Biochemist: The target is an Aspergillus extracellular membrane protein containing a CFEM domain, and the binder is a nanobody.

Target sequence, possibly just one domain: MSPRHQSHLDKCPATVRIPPINIWTTTDVAAFPNDHTYLSSMSECCGETANITLYNKRCARFCNTSGNTTDVVDCLQNAGLTKATSYHNDNGGKSAASSLSKPAWGLIMMVVWSLIAGTL

Starting nanobody: QVQLVESGGGLVQAGDSLRVSCAGSGFTFSKYVLGWFRQAPGKEREFVASIYRLGITNYADSVRGRFTISRDNAESMMYLQMNSLKPEDTAVYYCAAGLFGSGGTRQPESYQYWGQGTQVTVSS

Here is the predicted structure of the unmutated complex.
């Protein structure tokens, strides 16, 4: 690995921060440094077809897990990504689309809150 | 016909070493994640170790540092080197193979093919 290929990590935080929860597809993720030495190991551990998403100004990557989080993190750590960790959030994987798919919600505040205009 | 056949089990004394082997046939060995499980009488089958296609390994906490899993894809063989054996390591040892692209190697239901087992007995 060339020194320039690794230099981007020198400007990165010492810890792997939680990825933005709104882009998770499950309640659990494995997160790890964007160290290009381990790209093939990332695919092996996360799954051949898994999405491995860059975040935090290209300092880190994550993949969604589905009941196998401990195995995925162990795999990444044993491959050499010793800072690999996991995050859990009950709201992960909940698309805002299911609660925002109906346009009528935008009008409820105006109709229901006619008390601000008419009843005072 | 997919087959997995374990060998190399036996009776040893506590503190001894033993190497068990698993021979695969009837499938492309290198495409599989491989695992060792063990089952003592009256107990549930438990995870021992796994090895990914790229050679990344996982171990149960009870064997970490004592056991070493390895694979030889050219010979379609998997091995478990067991050092510093203890009486609680006494079990039937099973090899397993699974086609899966993510973790889950600790769960027996993740593996599609299983061997018949080889007995390892460790006397005190």
């Amino acid at each position: 690995m060339s020194p320039r290929h690794q230099s981007h990590l020198d400007k990165c935080p010492a810890t792997v921060r939680i990825p933005p929860i709104n882009i998770w597809t499950t309640t659990d993720v494995a997160a790890f440094p964007n160290d290009h030495t381990y790209l093939s190991s990332m695919s092996e551990c996360c799954g051949e077809t898994a999405n491995i998403t860059l975040y935090n100004k290209r300092c880190a990557r994550f993949c969604n897990t589905s009941g196998n989080t401990t195995d995925v993190v162990d795999c990444l750590q044993n491959a050499g990504l010793t800072k690999a960790t996991s995050y859990h959030n009950d709201n992960g994987g909940k698309s805002a689309a299911s609660s925002l798919s109906k346009p009528a919600w935008g009008l409820i505040m105006m109709v229901v809150w006619s008390l601000i205009a008419g009843t005072l | 016909q997919v087959q997995l056949v374990e060998s190399g089990g036996g009776l040893v004394q506590a503190g001894d070493s033993l190497r068990v082997s698993c021979a695969g046939s009837g499938f492309t060995f290198s495409k599989y994640v491989l695992g060792w499980f063990r089952q003592a009488p009256g107990k549930e089958r438990e995870f021992v170790a796994s090895i990914y296609r790229l050679g990344i390994t996982n171990y149960a906490d009870s064997v970490r540092g004592r056991f070493t899993i390895s694979r030889d894809n050219a010979e379609s063989m998997m091995y478990l080197q067991m050092n510093s054996l203890k009486p609680e390591d006494t079990a039937v040892y099973y090899c397993a193979a699974g086609l899966f692209g993510s973790g889950g190697t600790r769960q027996p239901e993740s593996y599609q093919y299983w061997g018949q087992g080889t007995q390892v007995t460790v006397s005190s």

How does the nanobody sit on it?

Structural biologist: Its CDR2 lies against the target helices carrying Glu44 and Cys75, while CDR3 reaches Glu48, Asn68 and the acidic pair Asp71 and Asp74. Numbering runs sequentially along each chain, not by an antibody scheme. Every structure and outcome here is a computed prediction, with no laboratory measurement behind it. Each mutant is made from, and compared with, the best design so far, the baseline.

Biochemist: What does T57A do in CDR2?

Structural biologist: The modelled interface deteriorates. The binder's Thr57 hydrogen-bonds through its backbone to target Asn78, and with alanine the nanobody cannot be placed reliably. Alanine has the same backbone atoms, so threonine's branched side chain may help by supporting the local conformation.

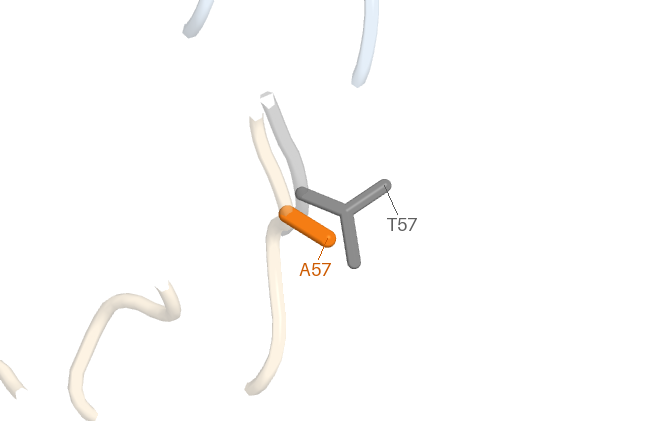
The T57A site, with the old side chain gray and the new one orange; target residues, blue in these close-ups, are too distant to appear here. Here and below, any dashes link polar atoms that lie close in one sampled model; the discussion ignores those that don't recur across predictions.

Biochemist: And I56Y, next door?

Structural biologist: That is a far poorer predicted binder. Ile56 nestles between the target helices, against Ser41, Glu44, Cys75, Asn78 and Ala79. No dependable complex emerges with tyrosine, whose ring is probably too large for that space.

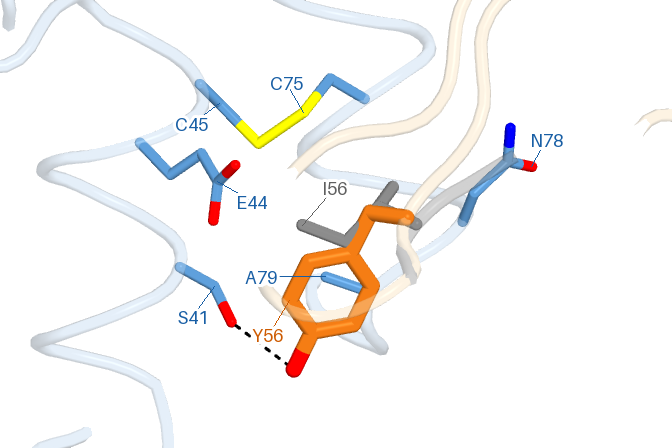
I56Y among target Ser41, Glu44, Cys45, Cys75, Asn78 and Ala79.

Biochemist: What about R53P, also in CDR2?

Structural biologist: It is predicted to weaken binding. Arg53 lies along target Glu44 and forms a salt bridge with it, whereas the mutant's placement is uncertain. Proline removes the positive charge and constrains the backbone, and either could matter.

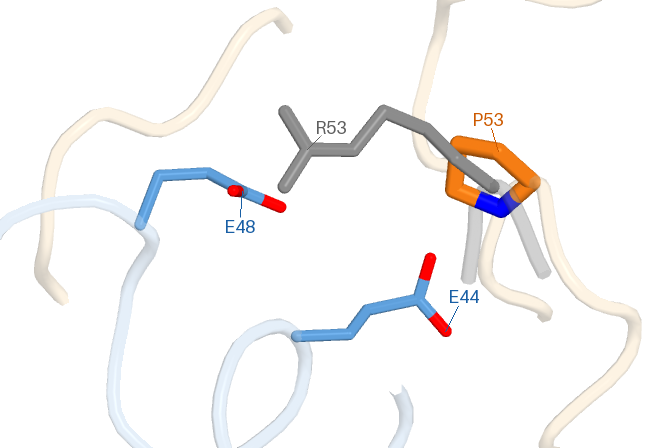
R53P beside target Glu44 and Glu48.

Biochemist: How does N58L fare, at the end of CDR2?

Structural biologist: The modelled interface improves, and this becomes the baseline. Asn58 hydrogen-bonds to target Asn78; leucine instead rests against Asp71, Asp74 and Cys75. Covering the cysteine and the carbon atoms of those aspartates seems to be worth more than the polar contact.

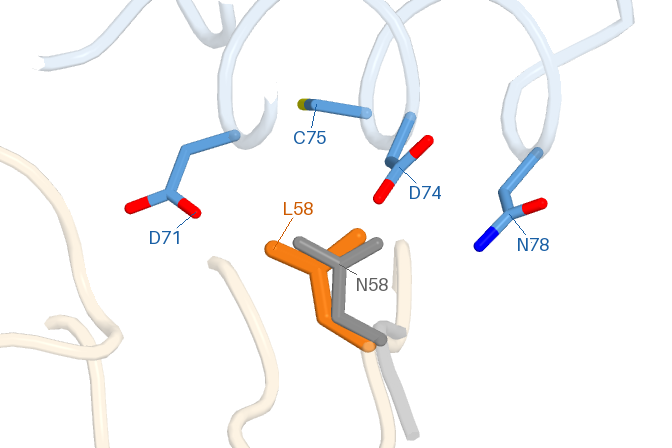
N58L with target Asp71, Asp74, Cys75 and Asn78.

Biochemist: And T105S, in CDR3?

Structural biologist: This is a better predicted binder, so the baseline now carries N58L and T105S. The contacts do not explain the gain. Thr105 has a backbone hydrogen bond to target Asp71, which serine only grazes, and the binder's Leu58 loses its contact with target Cys75.

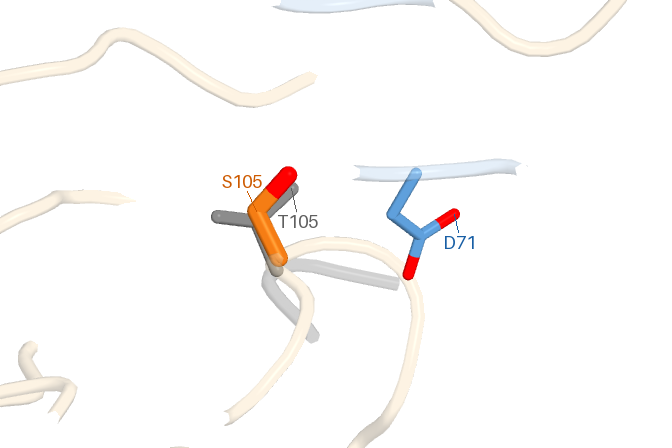
T105S next to target Asp71.

Biochemist: What happens with Y52T in CDR2 and G101A in CDR3 together?

Structural biologist: The modelled interface deteriorates sharply. Tyr52 leans on target Glu44 and Cys75; threonine touches and hydrogen-bonds to Glu44 but no longer reaches Cys75. Gly101 skims the target from Cys46 to Ala50, and alanine skims only Gly47. The binder's Ser102 also loses its backbone hydrogen bond to target Asn68. Losing the aromatic ring is a plausible cause, but the two edits cannot be separated.

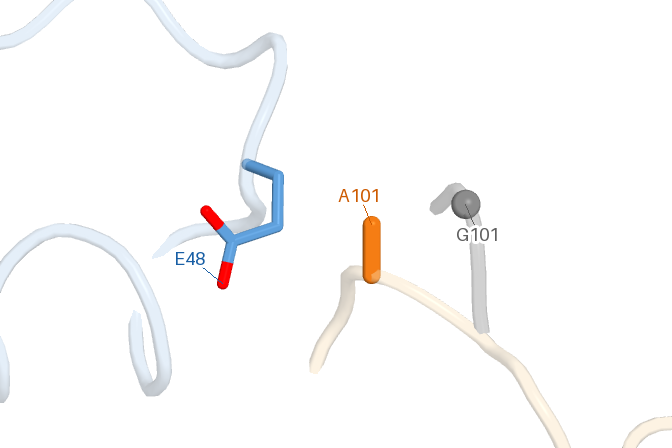
G101A near target Glu48, with the old binder laid onto the new pose.

Biochemist: What does S102G do in CDR3?

Structural biologist: Predicted binding is about the same, so the baseline stays. The backbone hydrogen bond from Ser102 to target Asn68 gives way to glancing contact with Glu44 through Gly47. Elsewhere, the binder's Ile56 meets target Ser41, and its Gly103 and Gly104 gain backbone hydrogen bonds to target Cys45 and Asp71, respectively. The gains and losses may cancel.

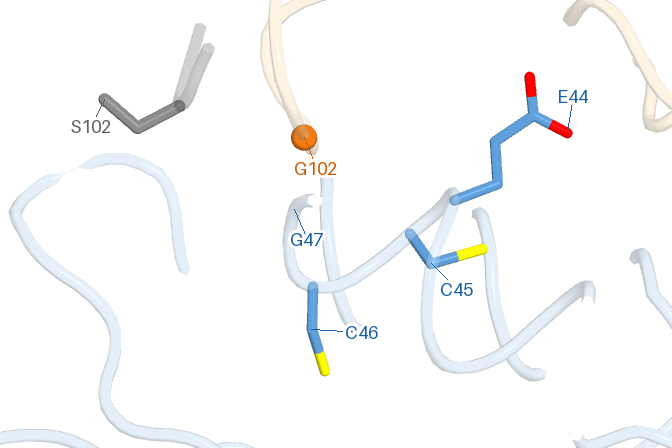
S102G by target Glu44, Cys45, Cys46 and Gly47, with the old binder superposed on the new pose.

Biochemist: Back in CDR2, what about L54N?

Structural biologist: It is predicted to weaken binding greatly. Leu54 sits against target Ser40 and Glu44. Asparagine keeps the Glu44 contact and hydrogen-bonds to Ser41, but leaves Ser40, while the binder's Ile56 comes away from target Asn78. A polar amide seems a poor substitute for leucine's nonpolar fit on this helix.

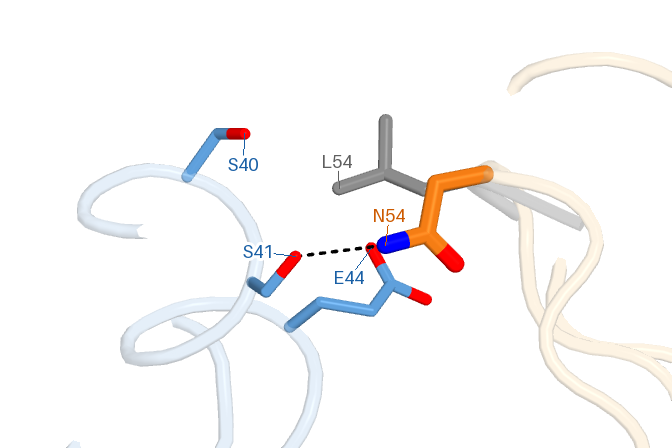
L54N with target Ser40, Ser41 and Glu44.

Biochemist: And G103R, in CDR3?

Structural biologist: The modelled interface is essentially unchanged, and the edit is not kept. Both residues make a backbone hydrogen bond to target Asn68, and the arginine side chain finds no partner.

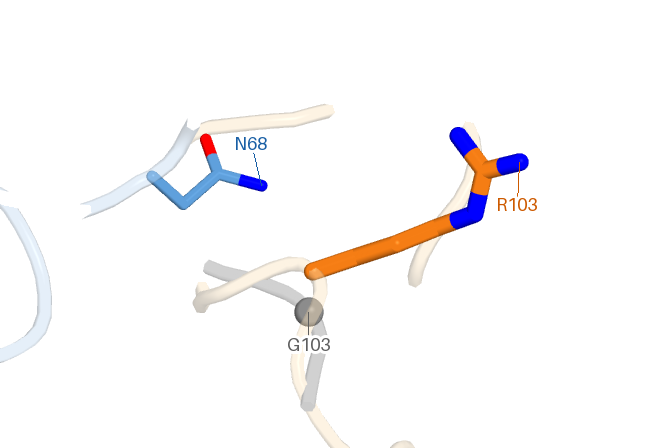
G103R beside target Asn68.

Biochemist: How does R53Y compare with the baseline?

Structural biologist: It is a much poorer predicted binder. In this baseline, Arg53 has close contact and a backbone hydrogen bond with target Glu44, plus salt bridges to Glu44 and Glu48. Tyrosine yields no trustworthy arrangement. Since proline also fares badly, arginine's charge and reach probably matter at this acidic patch.

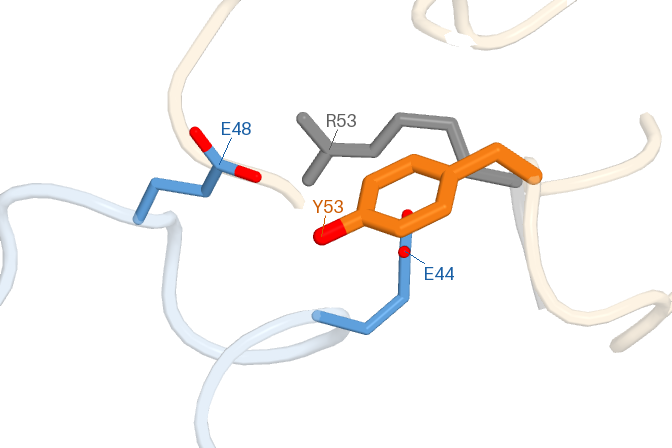
R53Y near target Glu44 and Glu48, with the mutant laid onto the earlier design's pose.

Biochemist: What about R106D, in CDR3?

Structural biologist: The modelled interface deteriorates severely. Arg106 forms salt bridges with target Asp71 and Asp74, and also lies against Asp71 and bonds to it through the backbone. The mutant cannot be positioned with confidence, most likely because aspartate brings negative charge up to an already negative surface.

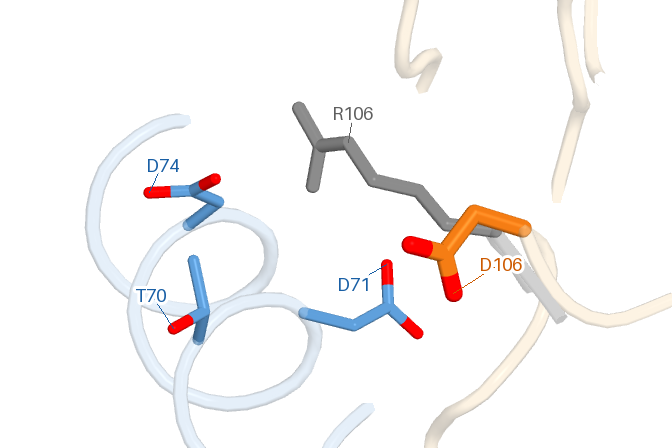
R106D facing target Thr70, Asp71 and Asp74.

Biochemist: What does T57N do?

Structural biologist: It is predicted to weaken binding. Asparagine retains the backbone hydrogen bond to target Asn78, so the contacts offer no explanation. As with alanine, the cost may lie in losing threonine's influence on the shape of CDR2.

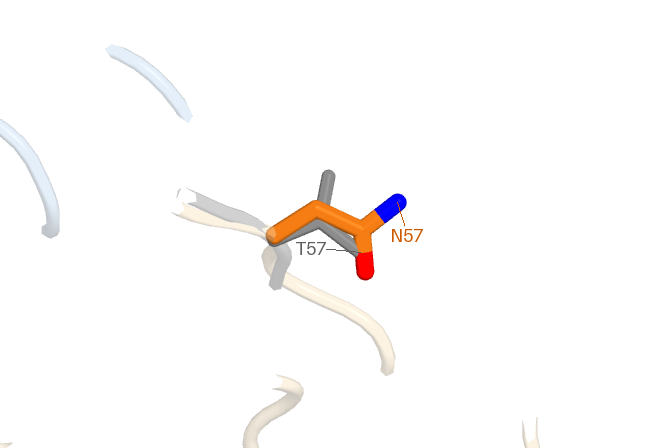
The T57N site, with no target residue near enough to draw.

Biochemist: And R106H?

Structural biologist: That gives a poorer predicted binder. Histidine keeps the packing and backbone bond with target Asp71 and adds a hydrogen bond to it, while the binder's Leu58 gains contact with target Asn78. But the salt bridges disappear. Histidine is mostly neutral, which fits a pattern where removing the charge hurts and reversing it hurts more.

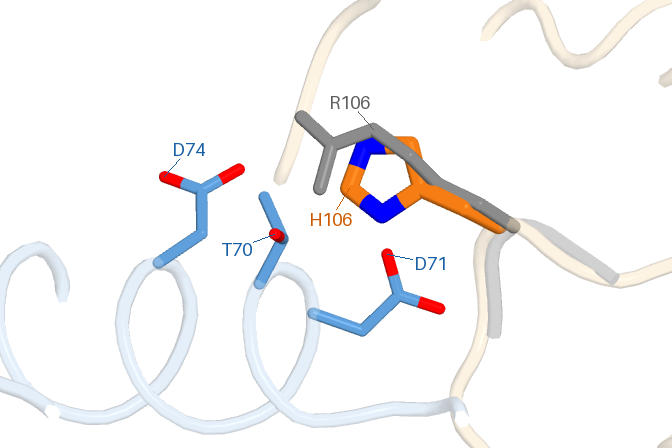
R106H with target Thr70, Asp71 and Asp74.

Biochemist: How about F100P, earlier in CDR3?

Structural biologist: Predicted binding holds steady, and the baseline stands. Phe100 only brushes target Gly47 and Glu48, and proline brushes Gly47, so the ring apparently contributes little. The binder's Ser102 gains hydrogen bonds to target Ser66, without a net benefit.

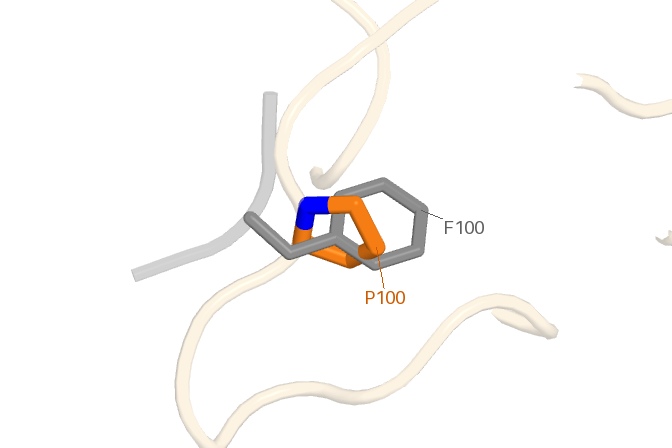
The F100P site, with no target residue within drawing distance.

Biochemist: And Q107T, further along that loop?

Structural biologist: The modelled interface is neither better nor worse, so Gln107 stays. Its hydrogen bond to target Asp71 dwindles to a faint contact with threonine, suggesting that the bond is dispensable.

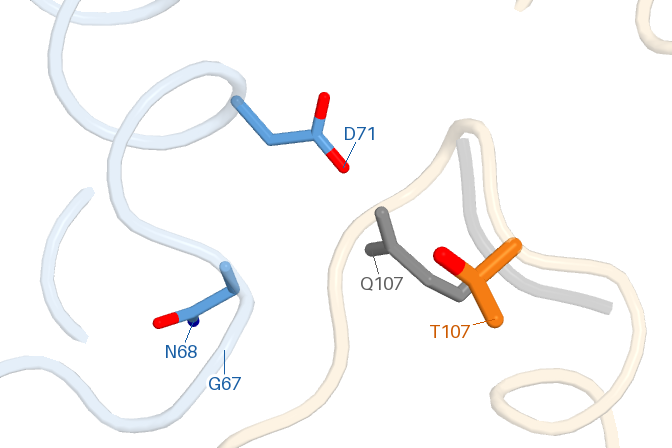
Q107T near target Gly67, Asn68 and Asp71.

Biochemist: What happens with L54F?

Structural biologist: It is a far poorer predicted binder. Like leucine, phenylalanine contacts target Ser40 and Glu44, and it adds a backbone hydrogen bond to Glu44. However, the binder's Ser102 loses its bond to target Asn68, so the larger ring may shift how the nanobody sits. Together with L54N, this suggests that both size and nonpolar character count here.

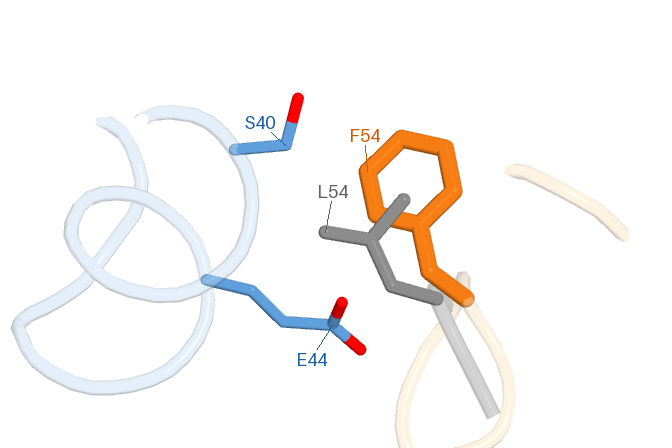
L54F against target Ser40 and Glu44, with the old binder laid onto the new pose.

Biochemist: What about S102G with G104Y, both in CDR3?

Structural biologist: The pair is predicted to strengthen binding, and both edits join the baseline. Gly104 hardly reaches target Asn68 and Asp71, whereas tyrosine settles against Asn68. Position 102 trades its backbone bond to Asn68 for one to the backbone of target Glu44. The binder's Gly103 gains a backbone bond to target Cys45, and its Ile56 and Leu58 regain target Ser41 and Cys75, respectively. S102G alone makes little difference, so the gain appears to need Tyr104, though whether the tyrosine also needs Gly102 is unknown.

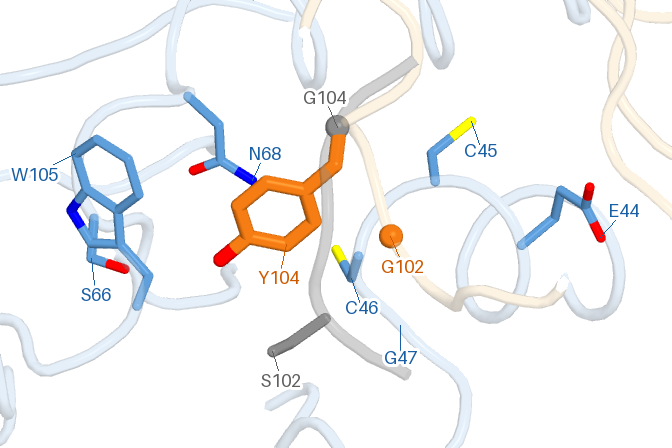
S102G and G104Y with target residues including Glu44, Cys45, Ser66 and Asn68, with the old binder laid onto the new pose.

Biochemist: Which design comes out best overall?

Structural biologist: The one carrying N58L, S102G, G104Y and T105S. It is a far better predicted binder than the start, and its interface is modelled with confidence.

Its sequence: QVQLVESGGGLVQAGDSLRVSCAGSGFTFSKYVLGWFRQAPGKEREFVASIYRLGITLYADSVRGRFTISRDNAESMMYLQMNSLKPEDTAVYYCAAGLFGGGYSRQPESYQYWGQGTQVTVSS

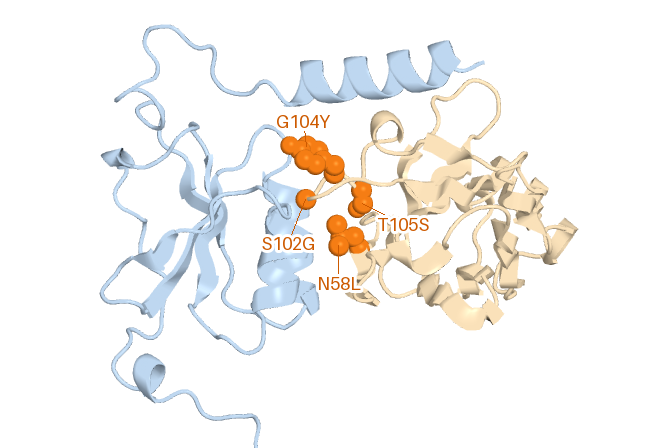
The whole final complex, with the target pale blue, the binder pale orange and the side chains that differ from the start as orange spheres.

Biochemist: So what does this target want from a binder?

Structural biologist: The predictions favor a closely fitted, largely nonpolar center flanked by positive charges. The binder's Arg53 pairs with target Glu44, and its Arg106 with target Asp71 and Asp74. Covering the target helices are the binder's aromatic Tyr52, whose individual contribution is not isolated, and the medium-sized aliphatic side chains of Leu54, Ile56 and Leu58. Threonine is preferred at binder position 57, although its contact is through the backbone.

In CDR3, the favored combination is Gly102 and Gly103 bonding to the target backbone, Tyr104 against target Asn68, and serine at 105. Binder positions 100, 103 and 107 each tolerate the one replacement tried. The predictions argue against removing or reversing either arginine's charge, putting an aromatic ring at 54 or 56, or making 54 polar. They also caution against chasing hydrogen bonds, since several mutants gain one and are still poorer predicted binders.